# Minibinder design against PaaJ

The target is PaaJ, a subunit of bacterial phenylacetate-CoA oxygenase.

Target sequence: MAGVVEVLAWLEDVKDPEIPVLSIIDLGIVRAVRQDDGRLTVVITPTYTGCPAMGVIESEIKAALHDHGIEQAAVEISLAPAWTTDWMTERGRQALLAYGIAPPVAGTCGVLPAALACPLCGSTRTSLLSRFGSTACKALYRCDDCREPFDHFKCH

Its site centers on a strand running from R31 to D36, basic at R31 and R34 and acidic at D36 and the following loop residue, D37. Helix residues V4, V5 and L8 offer a hydrophobic surface alongside, and the site extends to P81, D86, W87 and E90.

The starting binder has 80 residues: GYELILENDKERIRIIVRDNYVLYSKENKENVYMPPETNSRDSPTFIIEHDGKTFKFILKPGSLEIDIPEGWKLISKREI

In silico complex, binder last:
């Protein structure tokens, strides 16, 4: 029987359907993996109330586990504590940066940062263009030095 | 990381603490928990609830702080 730490490693291949550069591990929605007498349970937390992606993510978790020989695994949804961008891994933050998205800044929830580092050139001379970027979870900024627009993944 | 053996008057459990998870094991059970602060490089903190009691582990550079409930004792602690 595969151990729970191996399962964590396999789950790194399951990506967030809204931001596929991020695994569900890097996004911080996987909270626990339990094994009791060969019964495996993966515990996940939605990024916001009513997130439609949870059903997709549950299916992708089960498919990933099935591909590794685990045919029956439960997925449990936990609503408390609520997900926060503080649970995102450093690897996830770096993946966002490399993809051209400014990652969330700890301690800025409810207030959009005035001086974000541009993910393209590193300049902190940046301006907010819109509180809503390509999705509601993002804001749109522009770098005043390289003149490129970029999304910022908002603190949650 | 660290491997701990903890014991009370009824049972013995094994805990493995790493930068990004804590593993609990006993007999035919294994649980891994992602801490609330999984992205921290400074001092990841892990909280486990077992039998209604709270165990806390703070992983620091070169050390591990342990806060275990009354009635439990640390039998062994090994760096791994």
């Amino acid at each position: 029987m595969a151990g729970v730490v191996e399962v964590l490693a396999w789950l790194e291949d399951v990506k967030d359907p809204e931001i596929p550069v991020l695994s569900i591990i890097d996004l911080g929605i996987v909270r626990a993996v339990r094994q009791d007498d060969g019964r495996l349970t993966v515990v996940i937390t939605p990024t916001y109330t009513g997130c439609p992606a949870m059903g997709v993510i549950e299916s992708e978790i089960k498919a990933a586990l099935h591909d590794h020989g685990i045919e029956q695994a439960a997925v449990e949804i936990s609503l408390a504590p609520a997900w926060t961008t503080d649970w995102m891994t450093e690897r996830g933050r770096q993946a966002l940066l490399a993809y051209g998205i400014a990652p969330p800044v700890a301690g800025t929830c409810g207030v959009l940062p005035a001086a974000l580092a541009c993910p393209l050139c590193g300049s902190t001379r940046t301006s907010l263009l819109s509180r809503f970027g390509s999705t509601a979870c993002k804001a749109l900024y522009r770098c005043d030095d390289c003149r490129e627009p970029f999304d910022h993944f908002k603190c949650h | 990381g660290y491997e701990l053996i903890l014991e009370n008057d009824k049972e013995r459990i094994r805990i493995i603490v790493r930068d990004n998870y804590v593993l609990y094991s006993k007999e035919n059970k294994e649980n891994v928990y992602m801490p609330p602060e999984t992205n921290s490089r400074d001092s990841p903190t892990f909280i486990i609830e077992h039998d209604g009691k709270t165990f806390k582990f703070i992983l620091k550079p070169g050390s591990l702080e342990i806060d275990i409930p009354e009635g439990w004792k640390l039998i062994s602690k090994r760096e791994i």

The binder's fourth strand pairs with the target strand through backbone hydrogen bonds from binder E30, V32 and M34. Each design below makes substitutions in the incumbent, the best binder so far, and is compared with it. All structures and binding outcomes here are computed, not measured.

1. The first design combines V32F and N39R. Binder V32 pairs with target V33 and rests against V4 and L8; binder N39 has no stable contact. Predicted binding is much weaker. F32 lies against target R34 instead, and binder Y33 takes over its backbone pairing in a shifted pose. The ring is probably too large for the valine's place.

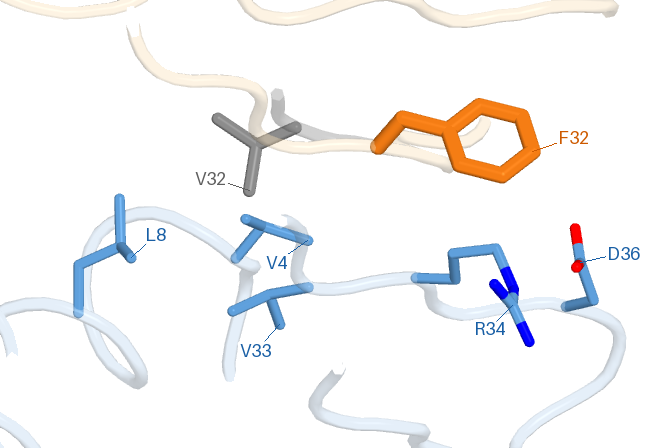
V32F, old side chain gray and new orange, with target V4, L8, V33, R34 and D36 in blue. Only one of the repeated predictions is pictured each time, with dashes for its possible hydrogen bonds; only those that persist from model to model count as bonds in the text.

2. N28F replaces an asparagine hydrogen-bonded to target D37, and R41Y an arginine that grazes target E90. The design scores below the incumbent. Y41 settles against that glutamate, but F28 has no steady partner and contacts along the strand rearrange. Losing the asparagine's hydrogen bonds may outweigh the added packing.

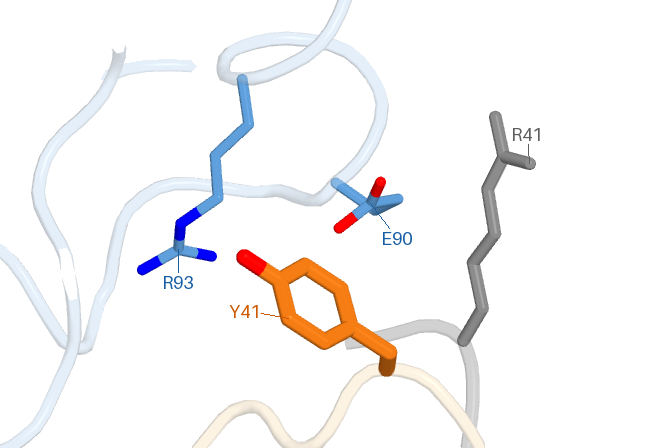
R41Y near target E90 and R93, with the old binder laid onto the new pose.

3. E30L and M34W alter both ends of the paired strand, where E30 contacts target V4 and Q35, and M34 contacts target L8 and R31. The modelled interface deteriorates sharply. No reliable pose emerges, so crowding by the tryptophan is only a possible explanation.

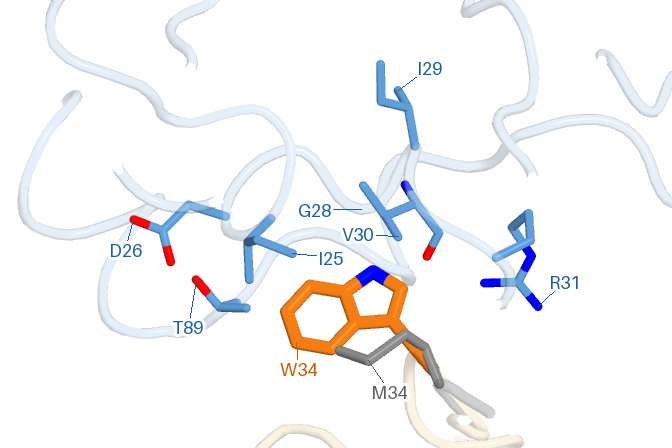
M34W with target residues including I25, V30, R31 and T89.

4. N31Y changes a residue lying against target R34, while V32P changes the partner of target V33. Predicted affinity falls steeply, and the binder cannot be placed with confidence. Proline lacks the backbone NH used in strand pairing, which makes it the likelier cause.

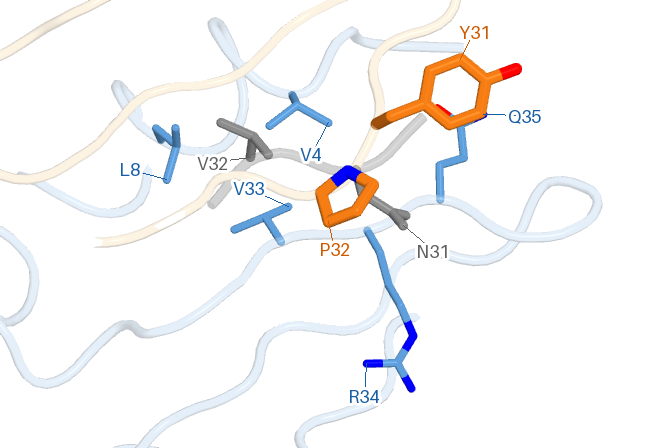
V32P and N31Y with target V4, L8, V33, R34 and Q35.

5. M34W is paired with P36V. The methionine touches target L8 and R31, and the proline's backbone hydrogen-bonds to target W87. The pair is computed to be highly unfavorable, leaving no dependable pose. Sharing M34W with design 3 casts suspicion on tryptophan's bulk, though neither design isolates it.

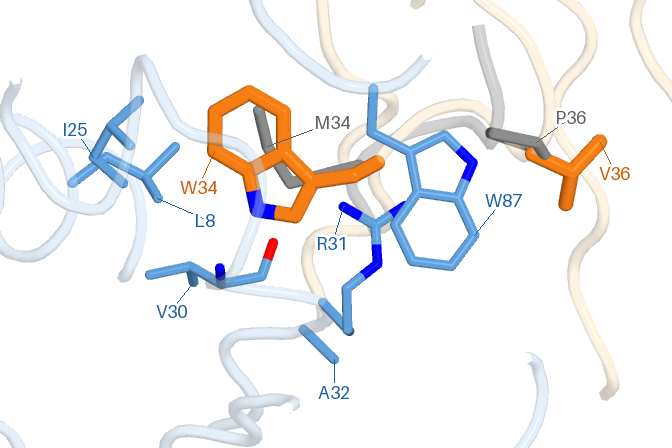
M34W and P36V with target residues including L8, V30, R31 and W87.

6. Y21F removes the hydroxyl from a ring resting on target V5 and L8; P35A replaces a proline whose backbone bonds to target R31. Predicted binding is weaker. F21 retains only target V5, and binder positions 35 and 36 lose their hydrogen bonds to target R31 and W87. Proline's rigidity may hold this loop in position.

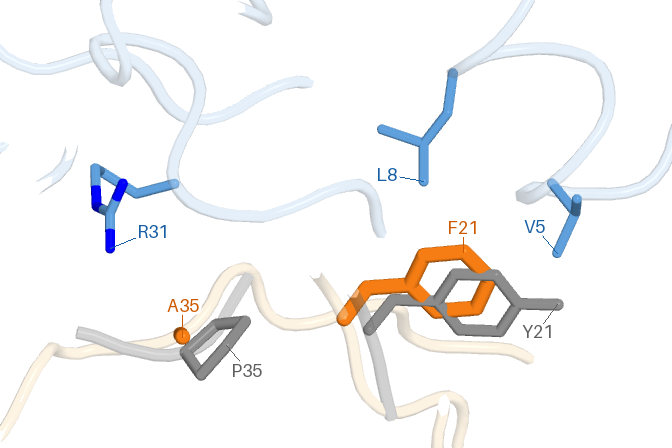
Y21F and P35A with target V5, L8 and R31.

7. N28D and V32P change the backbone partners of target D37 and V33, respectively. The design scores far below the incumbent and yields no trustworthy pose. Proline again probably interrupts the pairing, and the new aspartate may be repelled by the target's acidic residues.

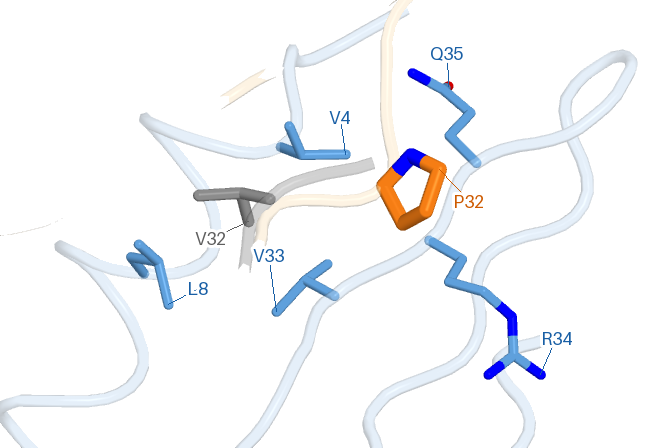
V32P laid onto the earlier design's pose, with target V4, L8, V33, R34 and Q35.

8. K29Q neutralizes a lysine lying against target D36, and E30D shortens a glutamate bonded to the backbone of target V4 and Q35. Predicted affinity falls. Q29 makes no lasting contact, D30 sits close to target D36, and binder M34 loses its backbone pairing. Removing a positive charge while bringing a negative one nearer plausibly loosens the strand.

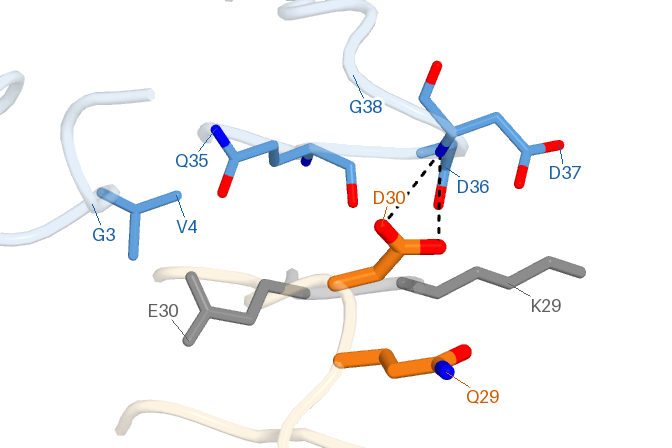
E30D and K29Q with target residues including V4, Q35, D36 and D37.

9. M34L replaces the methionine against target L8 and R31, and P36M the proline bonded to target W87. Predicted binding is much stronger, and this design becomes the incumbent. L34 keeps the methionine's contacts and adds target V30, while M36 trades the hydrogen bond for packing against target P81 and W87. Broader hydrophobic contact probably explains the gain, though the two contributions cannot be separated.

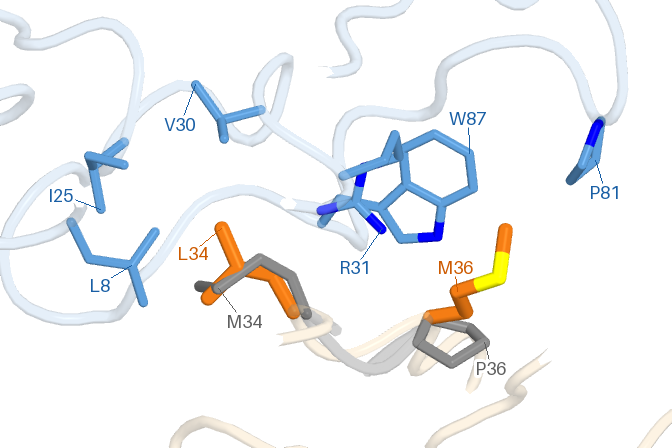
M34L and P36M with target L8, I25, V30, R31, P81 and W87.

10. E30W changes the glutamate beside target V4 and Q35, and L34D the leucine against target L8, V30 and R31. The modelled interface deteriorates severely, with no credible pose. A short, charged side chain beside hydrophobic residues is likely costly, and the tryptophan may also fit poorly.

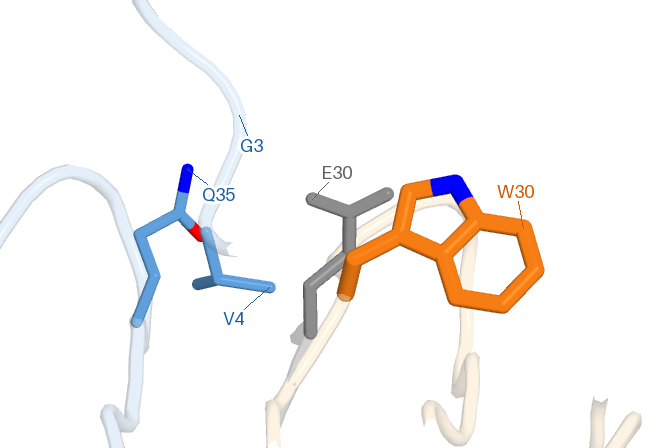
E30W laid onto the earlier design's pose, with target G3, V4 and Q35.

11. K29S and L34Y replace the lysine beside target D36 and the leucine touching target L8, V30 and R31. Predicted affinity falls a long way. S29 hydrogen-bonds to that aspartate and Y34 keeps the leucine's partners, but packing elsewhere on target V5, V33 and W87 is lost. Accommodating the ring may displace neighboring parts of the binder.

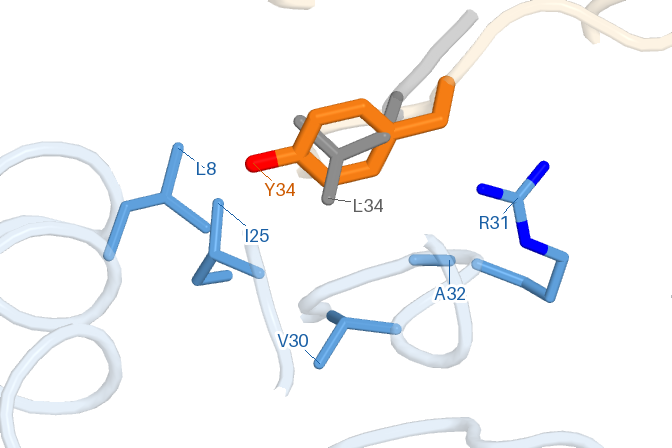
L34Y with target L8, I25, V30, R31 and A32.

12. N28H changes the asparagine bonded to target D37, and L34K the leucine against target L8, V30 and R31. Predicted binding is about the same, so the incumbent stays. Both positions keep their backbone pairing, although K34 loses target L8 and V30, and binder M36 leaves target W87. Lysine's flexibility may let its charge reach water, but the contacts do not explain why the lost packing costs so little.

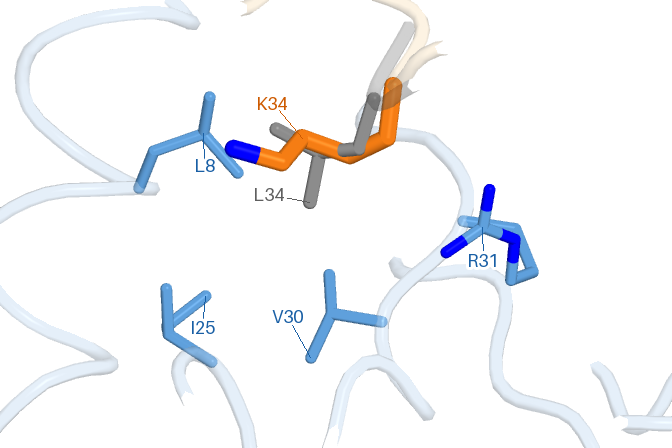
L34K with target L8, I25, V30 and R31.

13. K29D reverses a charge next to target D36, while T38P replaces a threonine that brushes target D86. The combination is computed to be unfavorable. P38 gains packing there, and D29 bonds to the backbone of target D37, but binder N28 loses its pairing. Repulsion between D29 and nearby target D36 and D37 is a likely cause.

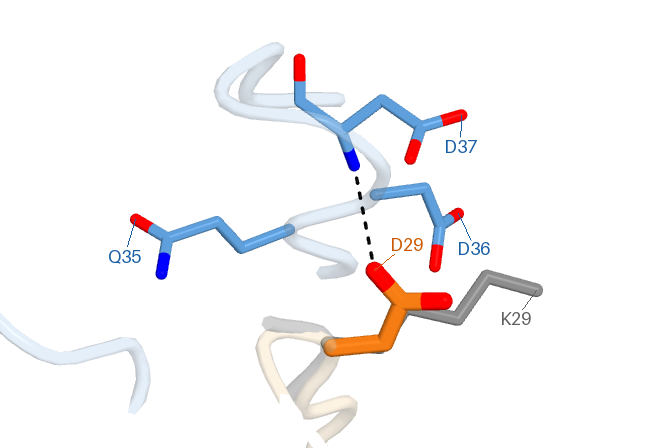
K29D with target Q35, D36 and D37.

14. V32W enlarges the valine against target V4, L8 and V33, and P35E replaces the proline bonded to target R31. Predicted binding is far weaker, and the binder's placement is uncertain. Excess bulk at position 32 and a looser loop would both agree with earlier designs.

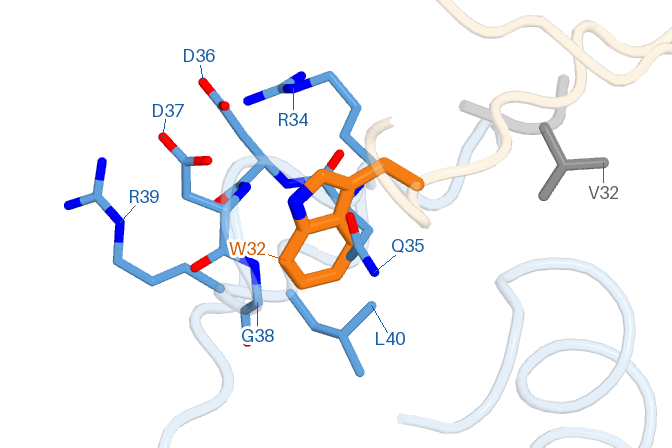
V32W laid onto the earlier design's pose, with target residues R34 through L40.

15. N28D and P35G alter residues hydrogen-bonded to target D37 and R31, respectively. This design scores far below the incumbent. D28 keeps its backbone pairing but puts a negative charge beside target D37, and G35 loses the proline's hydrogen bond. Repulsion and added loop flexibility may both contribute.

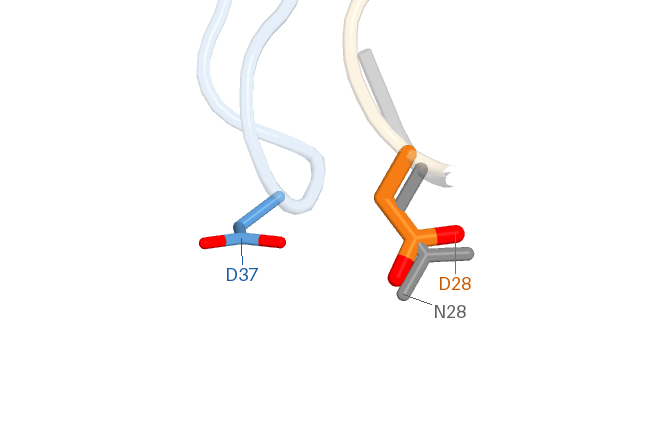
N28D beside target D37.

16. V32I adds a carbon to the valine touching target V4, L8 and V33; M36W replaces the methionine on target P81 and W87. Predicted affinity falls sharply. I32 stays paired but exchanges packing on target V33 for V5, and W36 loses target W87. Either side chain may be too large for its place.

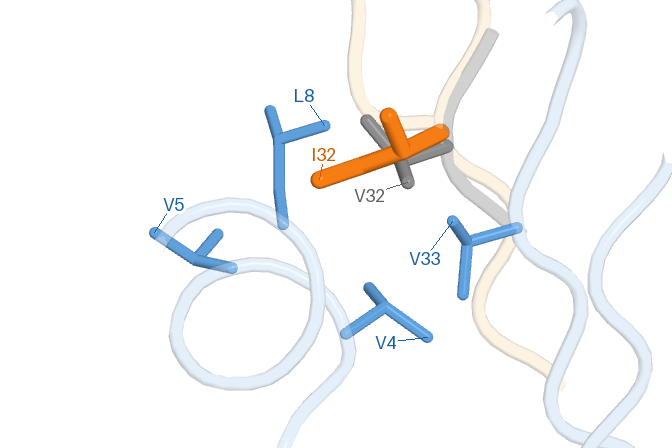
V32I with target V4, V5, L8 and V33.

17. L23E changes a third-strand leucine in slight contact with target V4 and V5, and N31S shortens the residue against target R34. The modelled interface deteriorates. E23 now presses on target V5, while S31 still meets the arginine. Placing a carboxylate against a hydrophobic surface may be the cost.

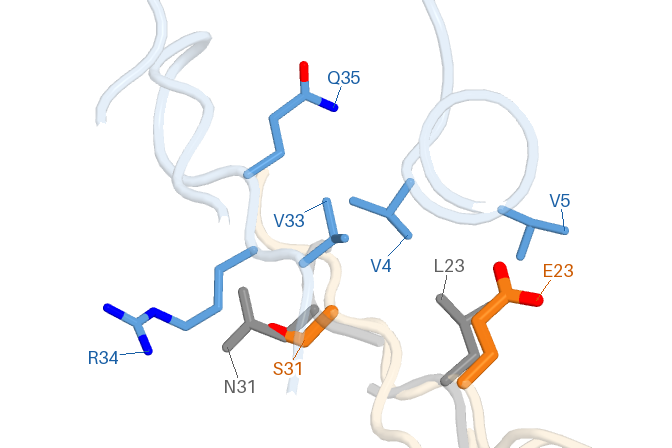
N31S and L23E with target V4, V5, V33, R34 and Q35.

18. N31D changes the asparagine against target R34, and H50R a fifth-strand histidine with no regular contact. Predicted affinity rises, and both substitutions are carried forward. D31 stays against target R34, while R50 forms a salt bridge with target D36, which binder K29 no longer touches. Better charge matching probably helps, and D31 may offset the closeness of R50 to the target arginine.

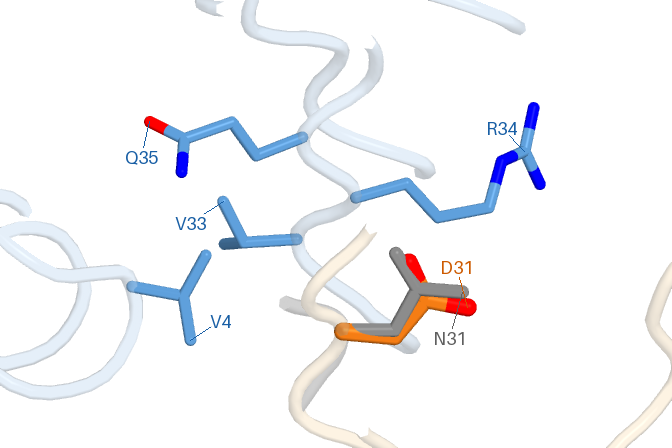
N31D with target V4, V33, R34 and Q35.

19. E37Y and N39S fall in the binder loop, where E37 only skims target W87 and N39 has no settled partner. The design scores above the incumbent and replaces it. Y37 lies against target W87, and S39 lightly touches target D86 and A106. Binder R41 exchanges a salt bridge with target E90 for hydrogen bonds to the backbone of target D86 and M88. Aromatic packing, the rearranged arginine or both could account for the gain.

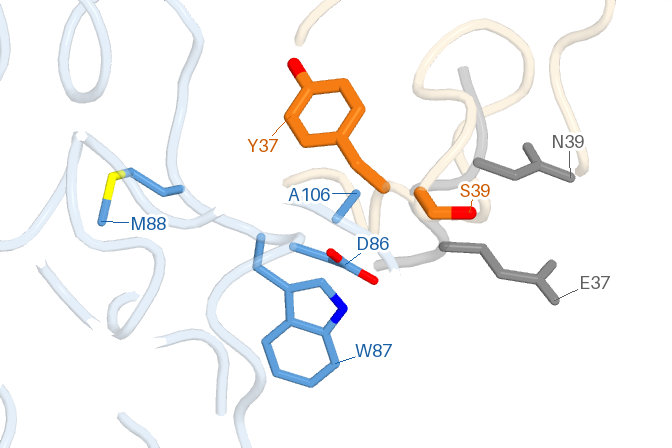
E37Y and N39S with target D86, W87, M88 and A106.

Design 19 is the best overall, with much stronger predicted binding than the start and a confidently modelled interface. It carries N31D, M34L, P36M, E37Y, N39S and H50R.

Final sequence: GYELILENDKERIRIIVRDNYVLYSKENKEDVYLPMYTSSRDSPTFIIERDGKTFKFILKPGSLEIDIPEGWKLISKREI

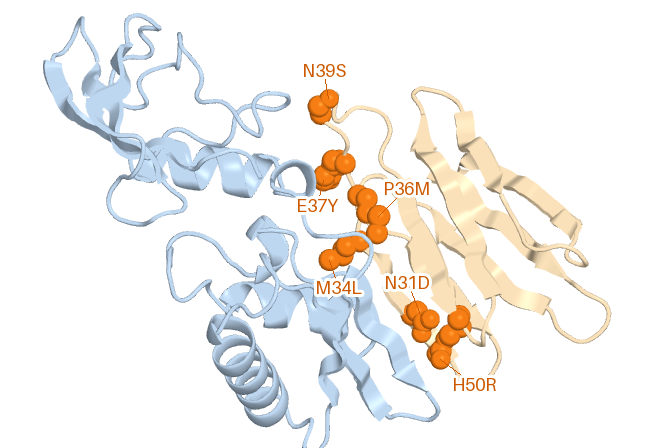
The final complex, target pale blue and binder pale orange, with side chains that differ from the start as orange spheres.

Because substitutions come in pairs, preferences at single positions are inferences. The predictions favor a binder strand whose positions 30, 32 and 34 pair with target Q35, V33 and R31, extended by binder N28 pairing with target D37. Valine suits position 32, against target V4 and L8, and glutamate suits position 30. Leucine suits position 34, although lysine appears tolerated. In the following loop, the predictions favor a rigid P35, a flexible hydrophobic M36 and an aromatic Y37, the last two covering target W87. They also favor complementary charges, with binder D31 beside target R34 and binder R50 reaching target D36.

The predictions argue against proline or anything larger than valine at binder position 32, aromatic rings or aspartate at 34, and replacing the proline at 35. They also disfavor acidic side chains at 28 and 29, near target D36 and D37, and possibly at 23, against target V5.